Design review of a minibinder against a Bacillota Ig-like domain-containing protein

The target is an Ig-like domain-containing protein from Bacillota.

Target sequence: MKLLAAPIEVLAWFENGKPHPLRFKLDEKELKIDKVVSVSEEKLAGNRMLIFKCQSEIKGEVQIFEIKYELNTCRWLLWKM

Starting binder sequence: EEILVLTVGDYSLAIPVDEKESSIAILNNGNPLKVTNPAADDDVVQEFIEKFLKLLSPEQAKKAKPWIDEFLEVLKEKRAKLKQ

Predicted starting complex, target first:
Amino acid sequence: MKLLAAPIEVLAWFENGKPHPLRFKLDEKELKIDKVVSVSEEKLAGNRMLIFKCQSEIKGEVQIFEIKYELNTCRWLLWKM
Amino acid sequence: EEILVLTVGDYSLAIPVDEKESSIAILNNGNPLKVTNPAADDDVVQEFIEKFLKLLSPEQAKKAKPWIDEFLEVLKEKRAKLKQ
């Protein structure tokens, strides 16, 4: 799997410290996250990361993508699959 | 505890859904820059939005204004549900 880390702007709701991403902005486009299919956790070089497998409908087609949240820095990253 | 967070660049604006339970914060890479005492009413929310926008570059701030409108709409929606 090829990792592509791009910082993104995210609106998220945190429930008892657990983030739920709602919308993000890529380039000039704001995208609503229709569904979070799964959430998993990994450590990368000692940094805890939450991986959100997300689903969004774009132009009538369902797109699947992953975004990551770095807990230590509160930054969001977009991965392409 | 429910908090609505908008992250733009290295900065985050964190506003509690329950205006009585937690403080508003502006964070830089997860580190608090500005924090209220517990009070997240509309006047304080507006004050922190203005502070947040001033930390952004002029280009980022211009692009962030539609985000602020959506942030406030979502916040209002969640606050209304909390009081049901």

Every structure and binding effect described here is a computational prediction, not a measurement.

Variant N29D is annotated as lowering predicted affinity relative to the starting design, which is the first reference. N29 sits in a binder loop and hydrogen-bonds to target R75, and aspartate turns that bond into a salt bridge. Pairing opposite charges looks favorable, so the contacts do not explain the loss. N29 stays.

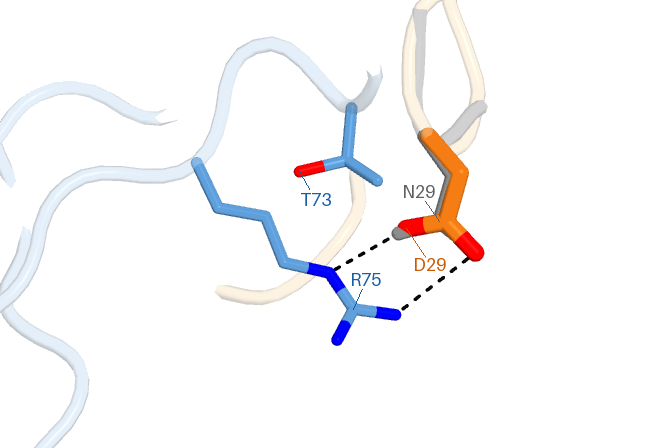
N29D beside target T73 and R75, with the old side chain in gray, the new one in orange and target residues in blue. Throughout, dashed lines are the polar contacts of just the one model drawn; the text counts only contacts that most of the models share.

Scoring of E1G against the target places its predicted binding far below the reference. E1, at the binder's N-terminus, makes backbone hydrogen bonds with target N16, whereas the glycine variant yields no reliable model of the complex. Glycine has the same backbone groups, but its flexibility may let this end of the chain fray. E1 is retained.

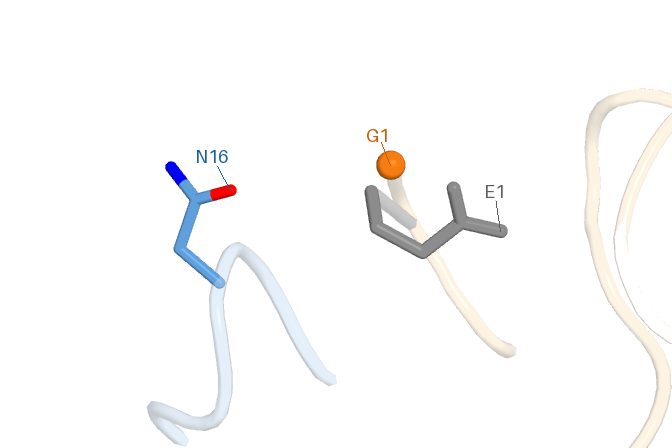
E1G with target N16.

The modeled complex suggests that W67M leaves binding essentially unchanged. W67, in the binder's second helix, hydrogen-bonds to target E9 and lies against E9, L11, R23, F24, K25 and E30. Methionine gives up the hydrogen bond and covers a smaller patch made of E9, V10, F24 and K25. A flexible hydrophobic side chain apparently suffices here, but with no gain the reference keeps W67.

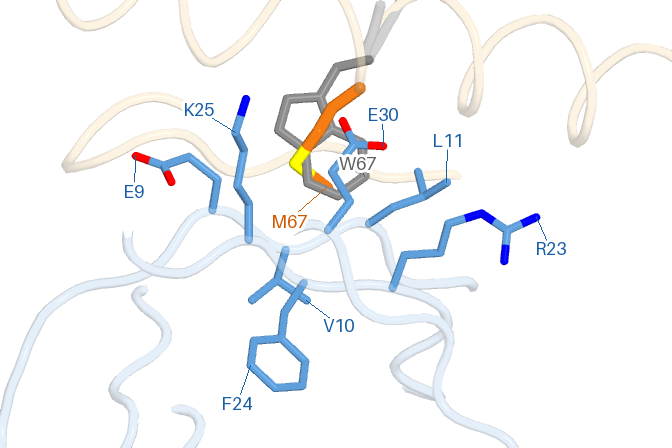
W67M among target E9, V10, L11, R23, F24, K25 and E30.

The predicted effect of E1D on target engagement is neutral. The shorter acid preserves both backbone hydrogen bonds with target N16. Together with the glycine result, this suggests that backbone geometry matters more at position 1 than side-chain length. The replacement is not adopted.

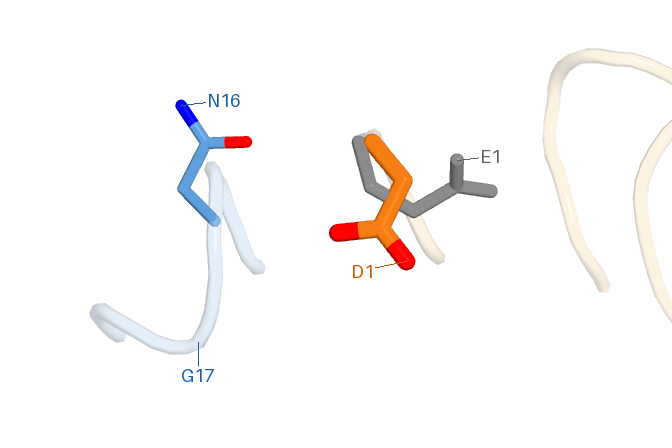
E1D near target N16 and G17.

For I3Y, the computed verdict is a gain in binding. Position 3 lies in the binder's first strand, and both isoleucine and tyrosine pair with target F14 through a backbone hydrogen bond. No new contact accounts for the improvement. The I3Y variant becomes the reference.

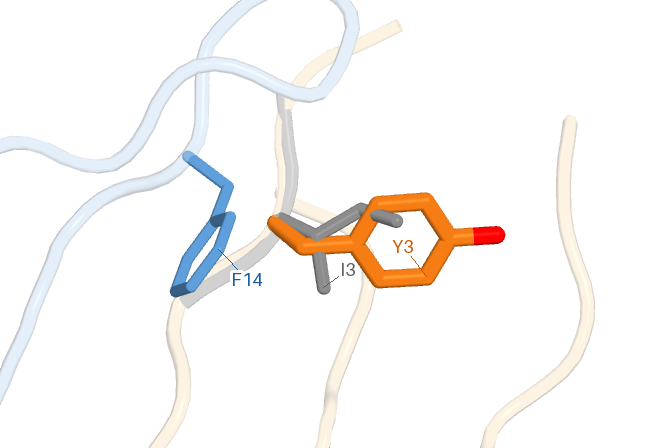
I3Y beside target F14.

Variant N29D, now on the binder carrying Y3, has a predicted affinity about matching the reference. In this model N29 only grazes target N72, T73 and R75, while D29 again forms a salt bridge with R75. Even in place of such slight contact, the charge pair brings no benefit, and N29 remains.

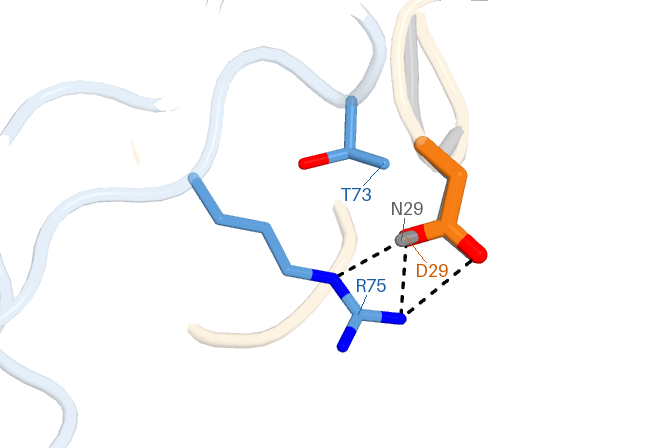
N29D in the Y3 background, with target T73 and R75.

Variant T7D is annotated as sharply lowering predicted affinity. T7, in the first strand, pairs its backbone with target V10 and rests against target W76. With aspartate, the binder cannot be placed on the target with confidence. Threonine's branched side chain favors a strand, while aspartate is a poor strand former and would bring charge against an aromatic ring; either could contribute. T7 is kept.

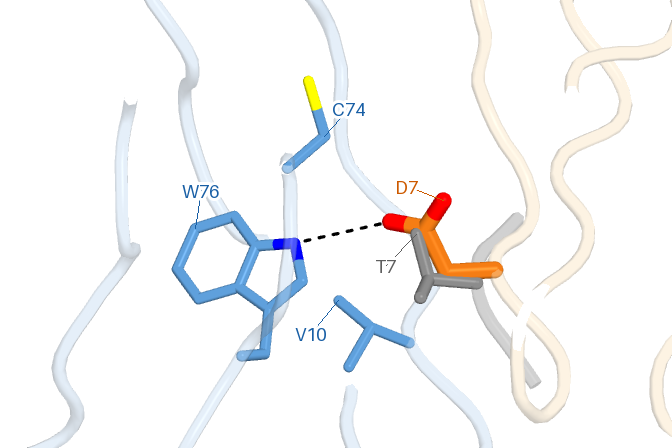
T7D with target V10, C74 and W76.

Scoring of F71N puts its predicted binding far below the reference. F71 extends from the second helix onto target L11, which binder L4, L6, W67 and V74 also contact. The asparagine variant has no dependable bound pose. A small polar side chain probably disrupts this hydrophobic cluster and may also unsettle the helix. F71 stays.

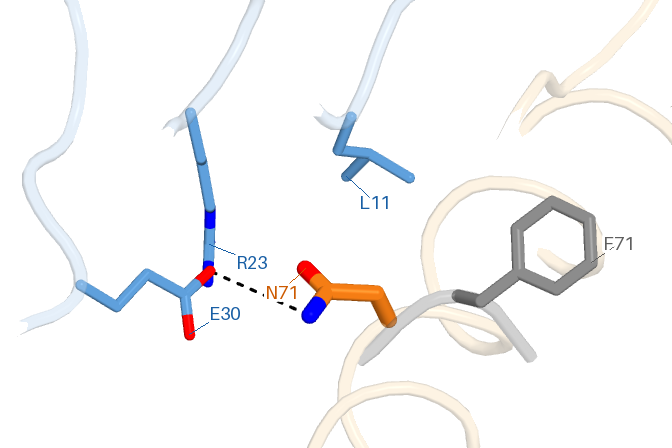
F71N near target L11, R23 and E30.

Modeling suggests that K78M makes little difference to binding. K78, farther along the second helix, leans on target W13, and methionine does the same. The contact seems to rely on the hydrocarbon portion of the side chain, with no need for lysine's charge. The reference retains K78.

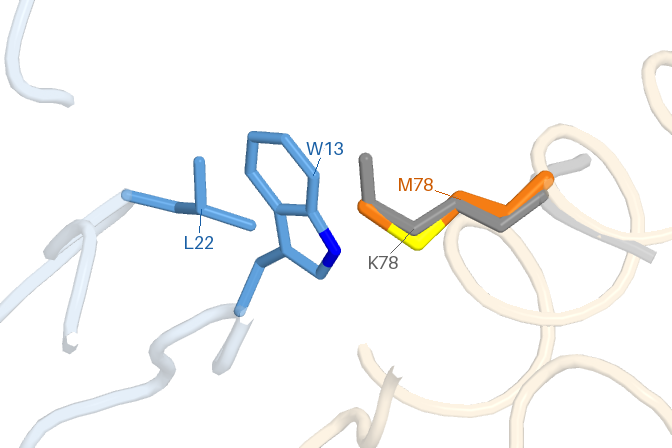
K78M with target W13 and L22.

The predicted effect of T7Q is reduced engagement of the target. Glutamine keeps the backbone pairing with target V10 and the contact with W76, and adds packing on R75 and hydrogen bonds to the backbones of I8 and W76. Elsewhere, binder W67 gains contact with V10 but loses its hydrogen bond to E9. The extra contacts do not pay off. Glutamine, like aspartate, lacks threonine's branching next to the backbone, which may be what this strand position favors. T7 remains.

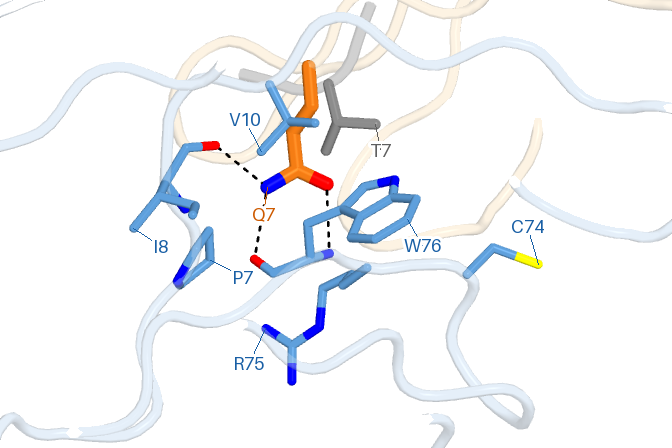
T7Q among target P7, I8, V10, C74, R75 and W76.

For Y3N, the computed verdict on binding is neutral. Asparagine maintains the backbone hydrogen bond with target F14. Since a small polar residue does about as well as tyrosine, the earlier gain is hard to attribute to the aromatic ring. Y3 is carried forward.

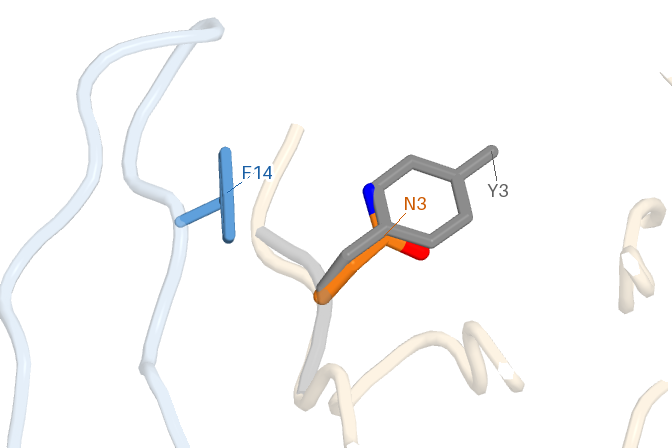
Y3N beside target F14.

Variant L6V has a predicted affinity greatly decreased from the reference. L6, in the first strand, packs against target L11, whereas the shorter valine only brushes V10 and L11. Binder W67 again gains contact with V10 and loses its bond to E9, although W67M suggests that this bond is dispensable. The likelier cause is a gap in the hydrophobic cover over L11. L6 is retained.

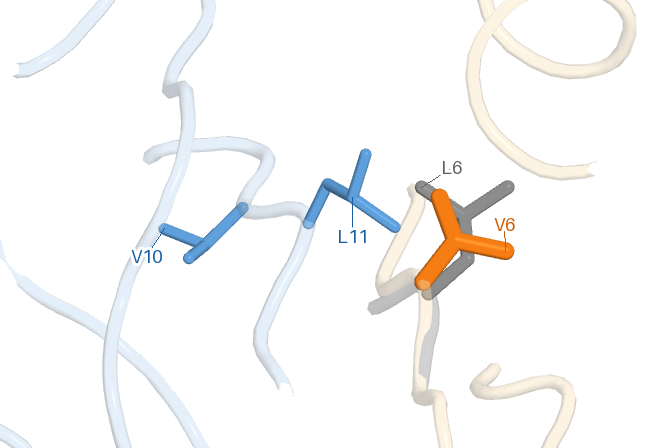
L6V with target V10 and L11.

Variant E70S is annotated as strongly enhancing predicted affinity. E70, in the second helix, packs on target R23 and forms a salt bridge with it, but also sits close to the like charge of target E30. Serine gives up the R23 contacts and hydrogen-bonds to E30, while binder W67 adds contact with V10. Exchanging repulsion for a hydrogen bond plausibly outweighs the lost salt bridge. This variant, with Y3 and S70, becomes the reference.

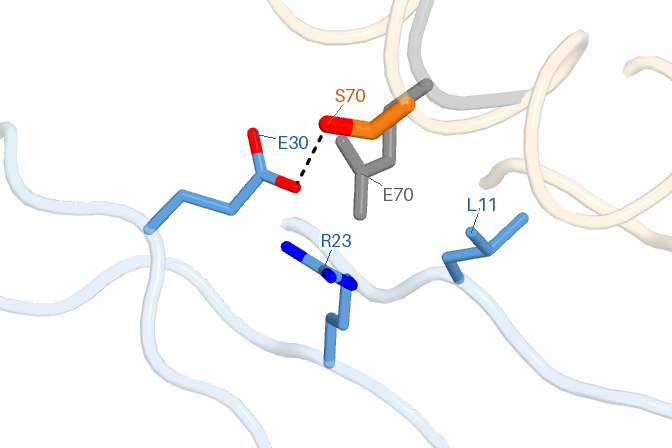
E70S near target L11, R23 and E30.

Scoring of L6R ranks its predicted binding below the reference. Arginine still reaches target L11, as leucine does, and adds salt bridges with E9 and E30. Binder E2 gains a hydrogen bond to target W13, and W67 loses its bond to E9. Arginine's long stem may preserve some of the packing that valine loses, but a charged group probably fits this hydrophobic cluster poorly. L6 stays.

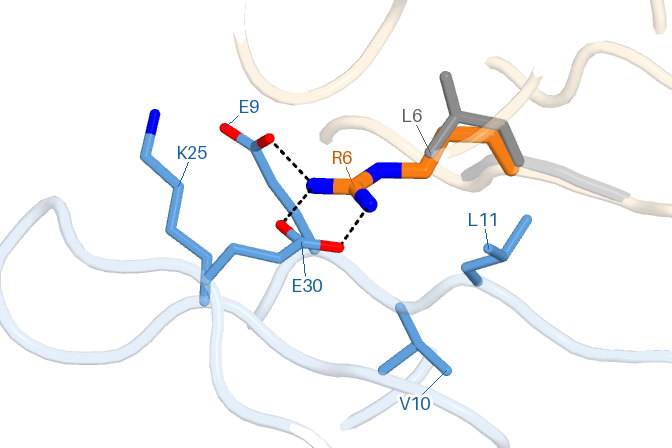
L6R among target E9, V10, L11, K25 and E30.

The modeled complex suggests that N29D, on the binder carrying Y3 and S70, binds about as well as the reference. The hydrogen bond to target R75 once more becomes a salt bridge. Binder D10 already pairs with R75, so a second acid may have little to add, though that does not explain the loss in the starting design. N29 is kept.

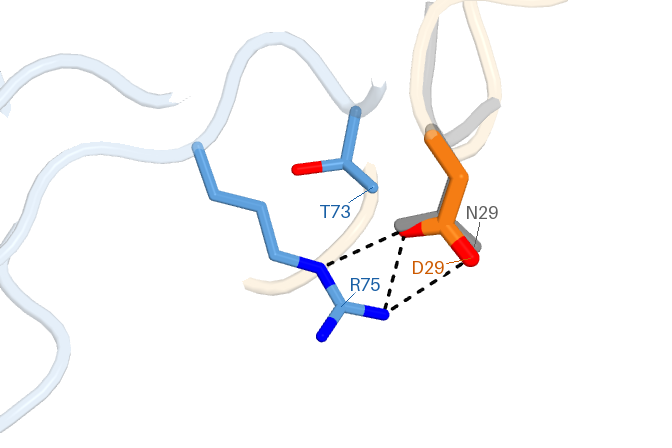
N29D in the Y3 and S70 background, with target T73 and R75.

With E2Q, predicted target engagement is comparable to the reference. E2, in the first strand, lies against target W13 and near the like charge of target E15. Glutamine keeps the packing, removes the charge and adds a hydrogen bond to W13. Unlike at position 70, relieving a repulsion brings no gain, perhaps because solvent screens the charges near the chain end. E2 remains.

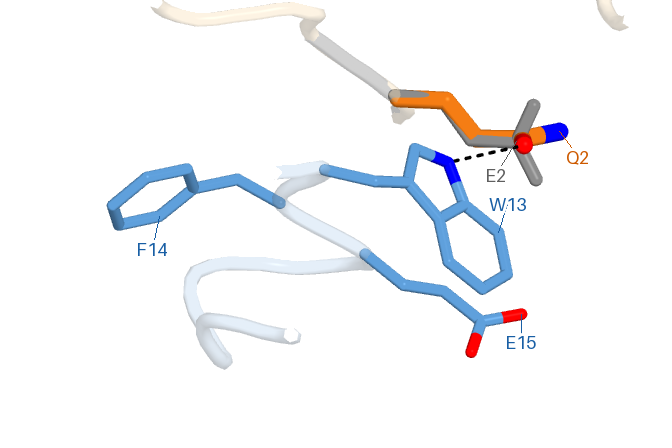
E2Q with target W13, F14 and E15.

For S12T, the computed verdict on binding is neutral. Position 12 lies in the binder's second strand, where serine and threonine alike make only glancing contact with target C74. Binder E2 gains a hydrogen bond to target W13, to no evident benefit. The added methyl group seems to find little to pack against, and S12 is retained.

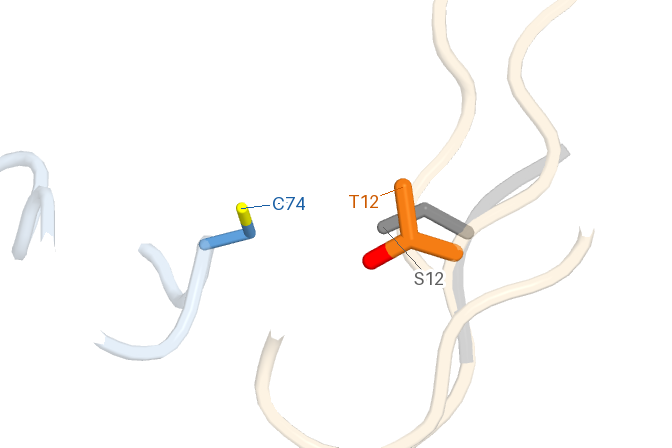
S12T beside target C74.

The best design overall carries I3Y and E70S. It is predicted to bind far better than the starting design, and its interface is modeled with confidence.

Final binder sequence: EEYLVLTVGDYSLAIPVDEKESSIAILNNGNPLKVTNPAADDDVVQEFIEKFLKLLSPEQAKKAKPWIDSFLEVLKEKRAKLKQ

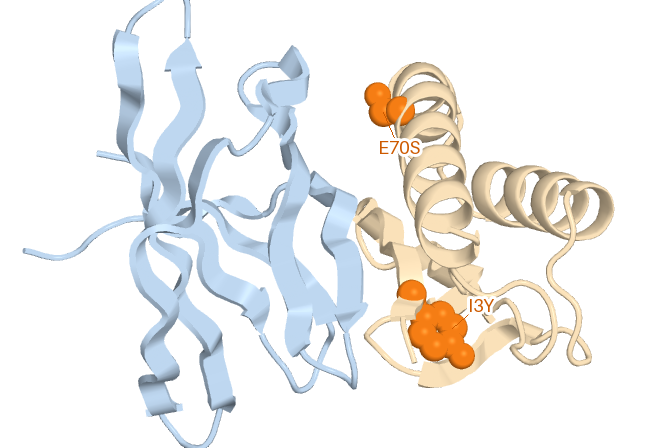
The final complex, with the target in pale blue, the binder in pale orange and the side chains that differ from the start as orange spheres.

The predictions favor a binder that lays a strand along the target, with binder positions 1, 3, 5 and 7 pairing through the backbone with target N16, F14, A12 and V10. Position 1 accepts either acid but not glycine. Position 3 does well with tyrosine or asparagine, for reasons the contacts leave open. Position 7, against target W76, prefers threonine to aspartate or glutamine.

They also favor close hydrophobic cover of target L11, supplied by binder L4, L6, W67, F71 and V74. Shortening or charging L6 and making F71 small and polar are the changes to avoid. Position 67 tolerates methionine, as does position 78 against target W13. At position 70, the largest predicted gain comes from a small, neutral hydrogen-bond donor in place of an acid next to target E30.

In the loops, the final model pairs binder D10 and N29 with target R75 and binder K63 with target E28, while binder G30 bonds to the backbone of target T73; of these, only N29 is varied. Added salt bridges at positions 6 and 29 bring no predicted benefit, so the models favor preserving strand pairing and hydrophobic fit over adding charge pairs.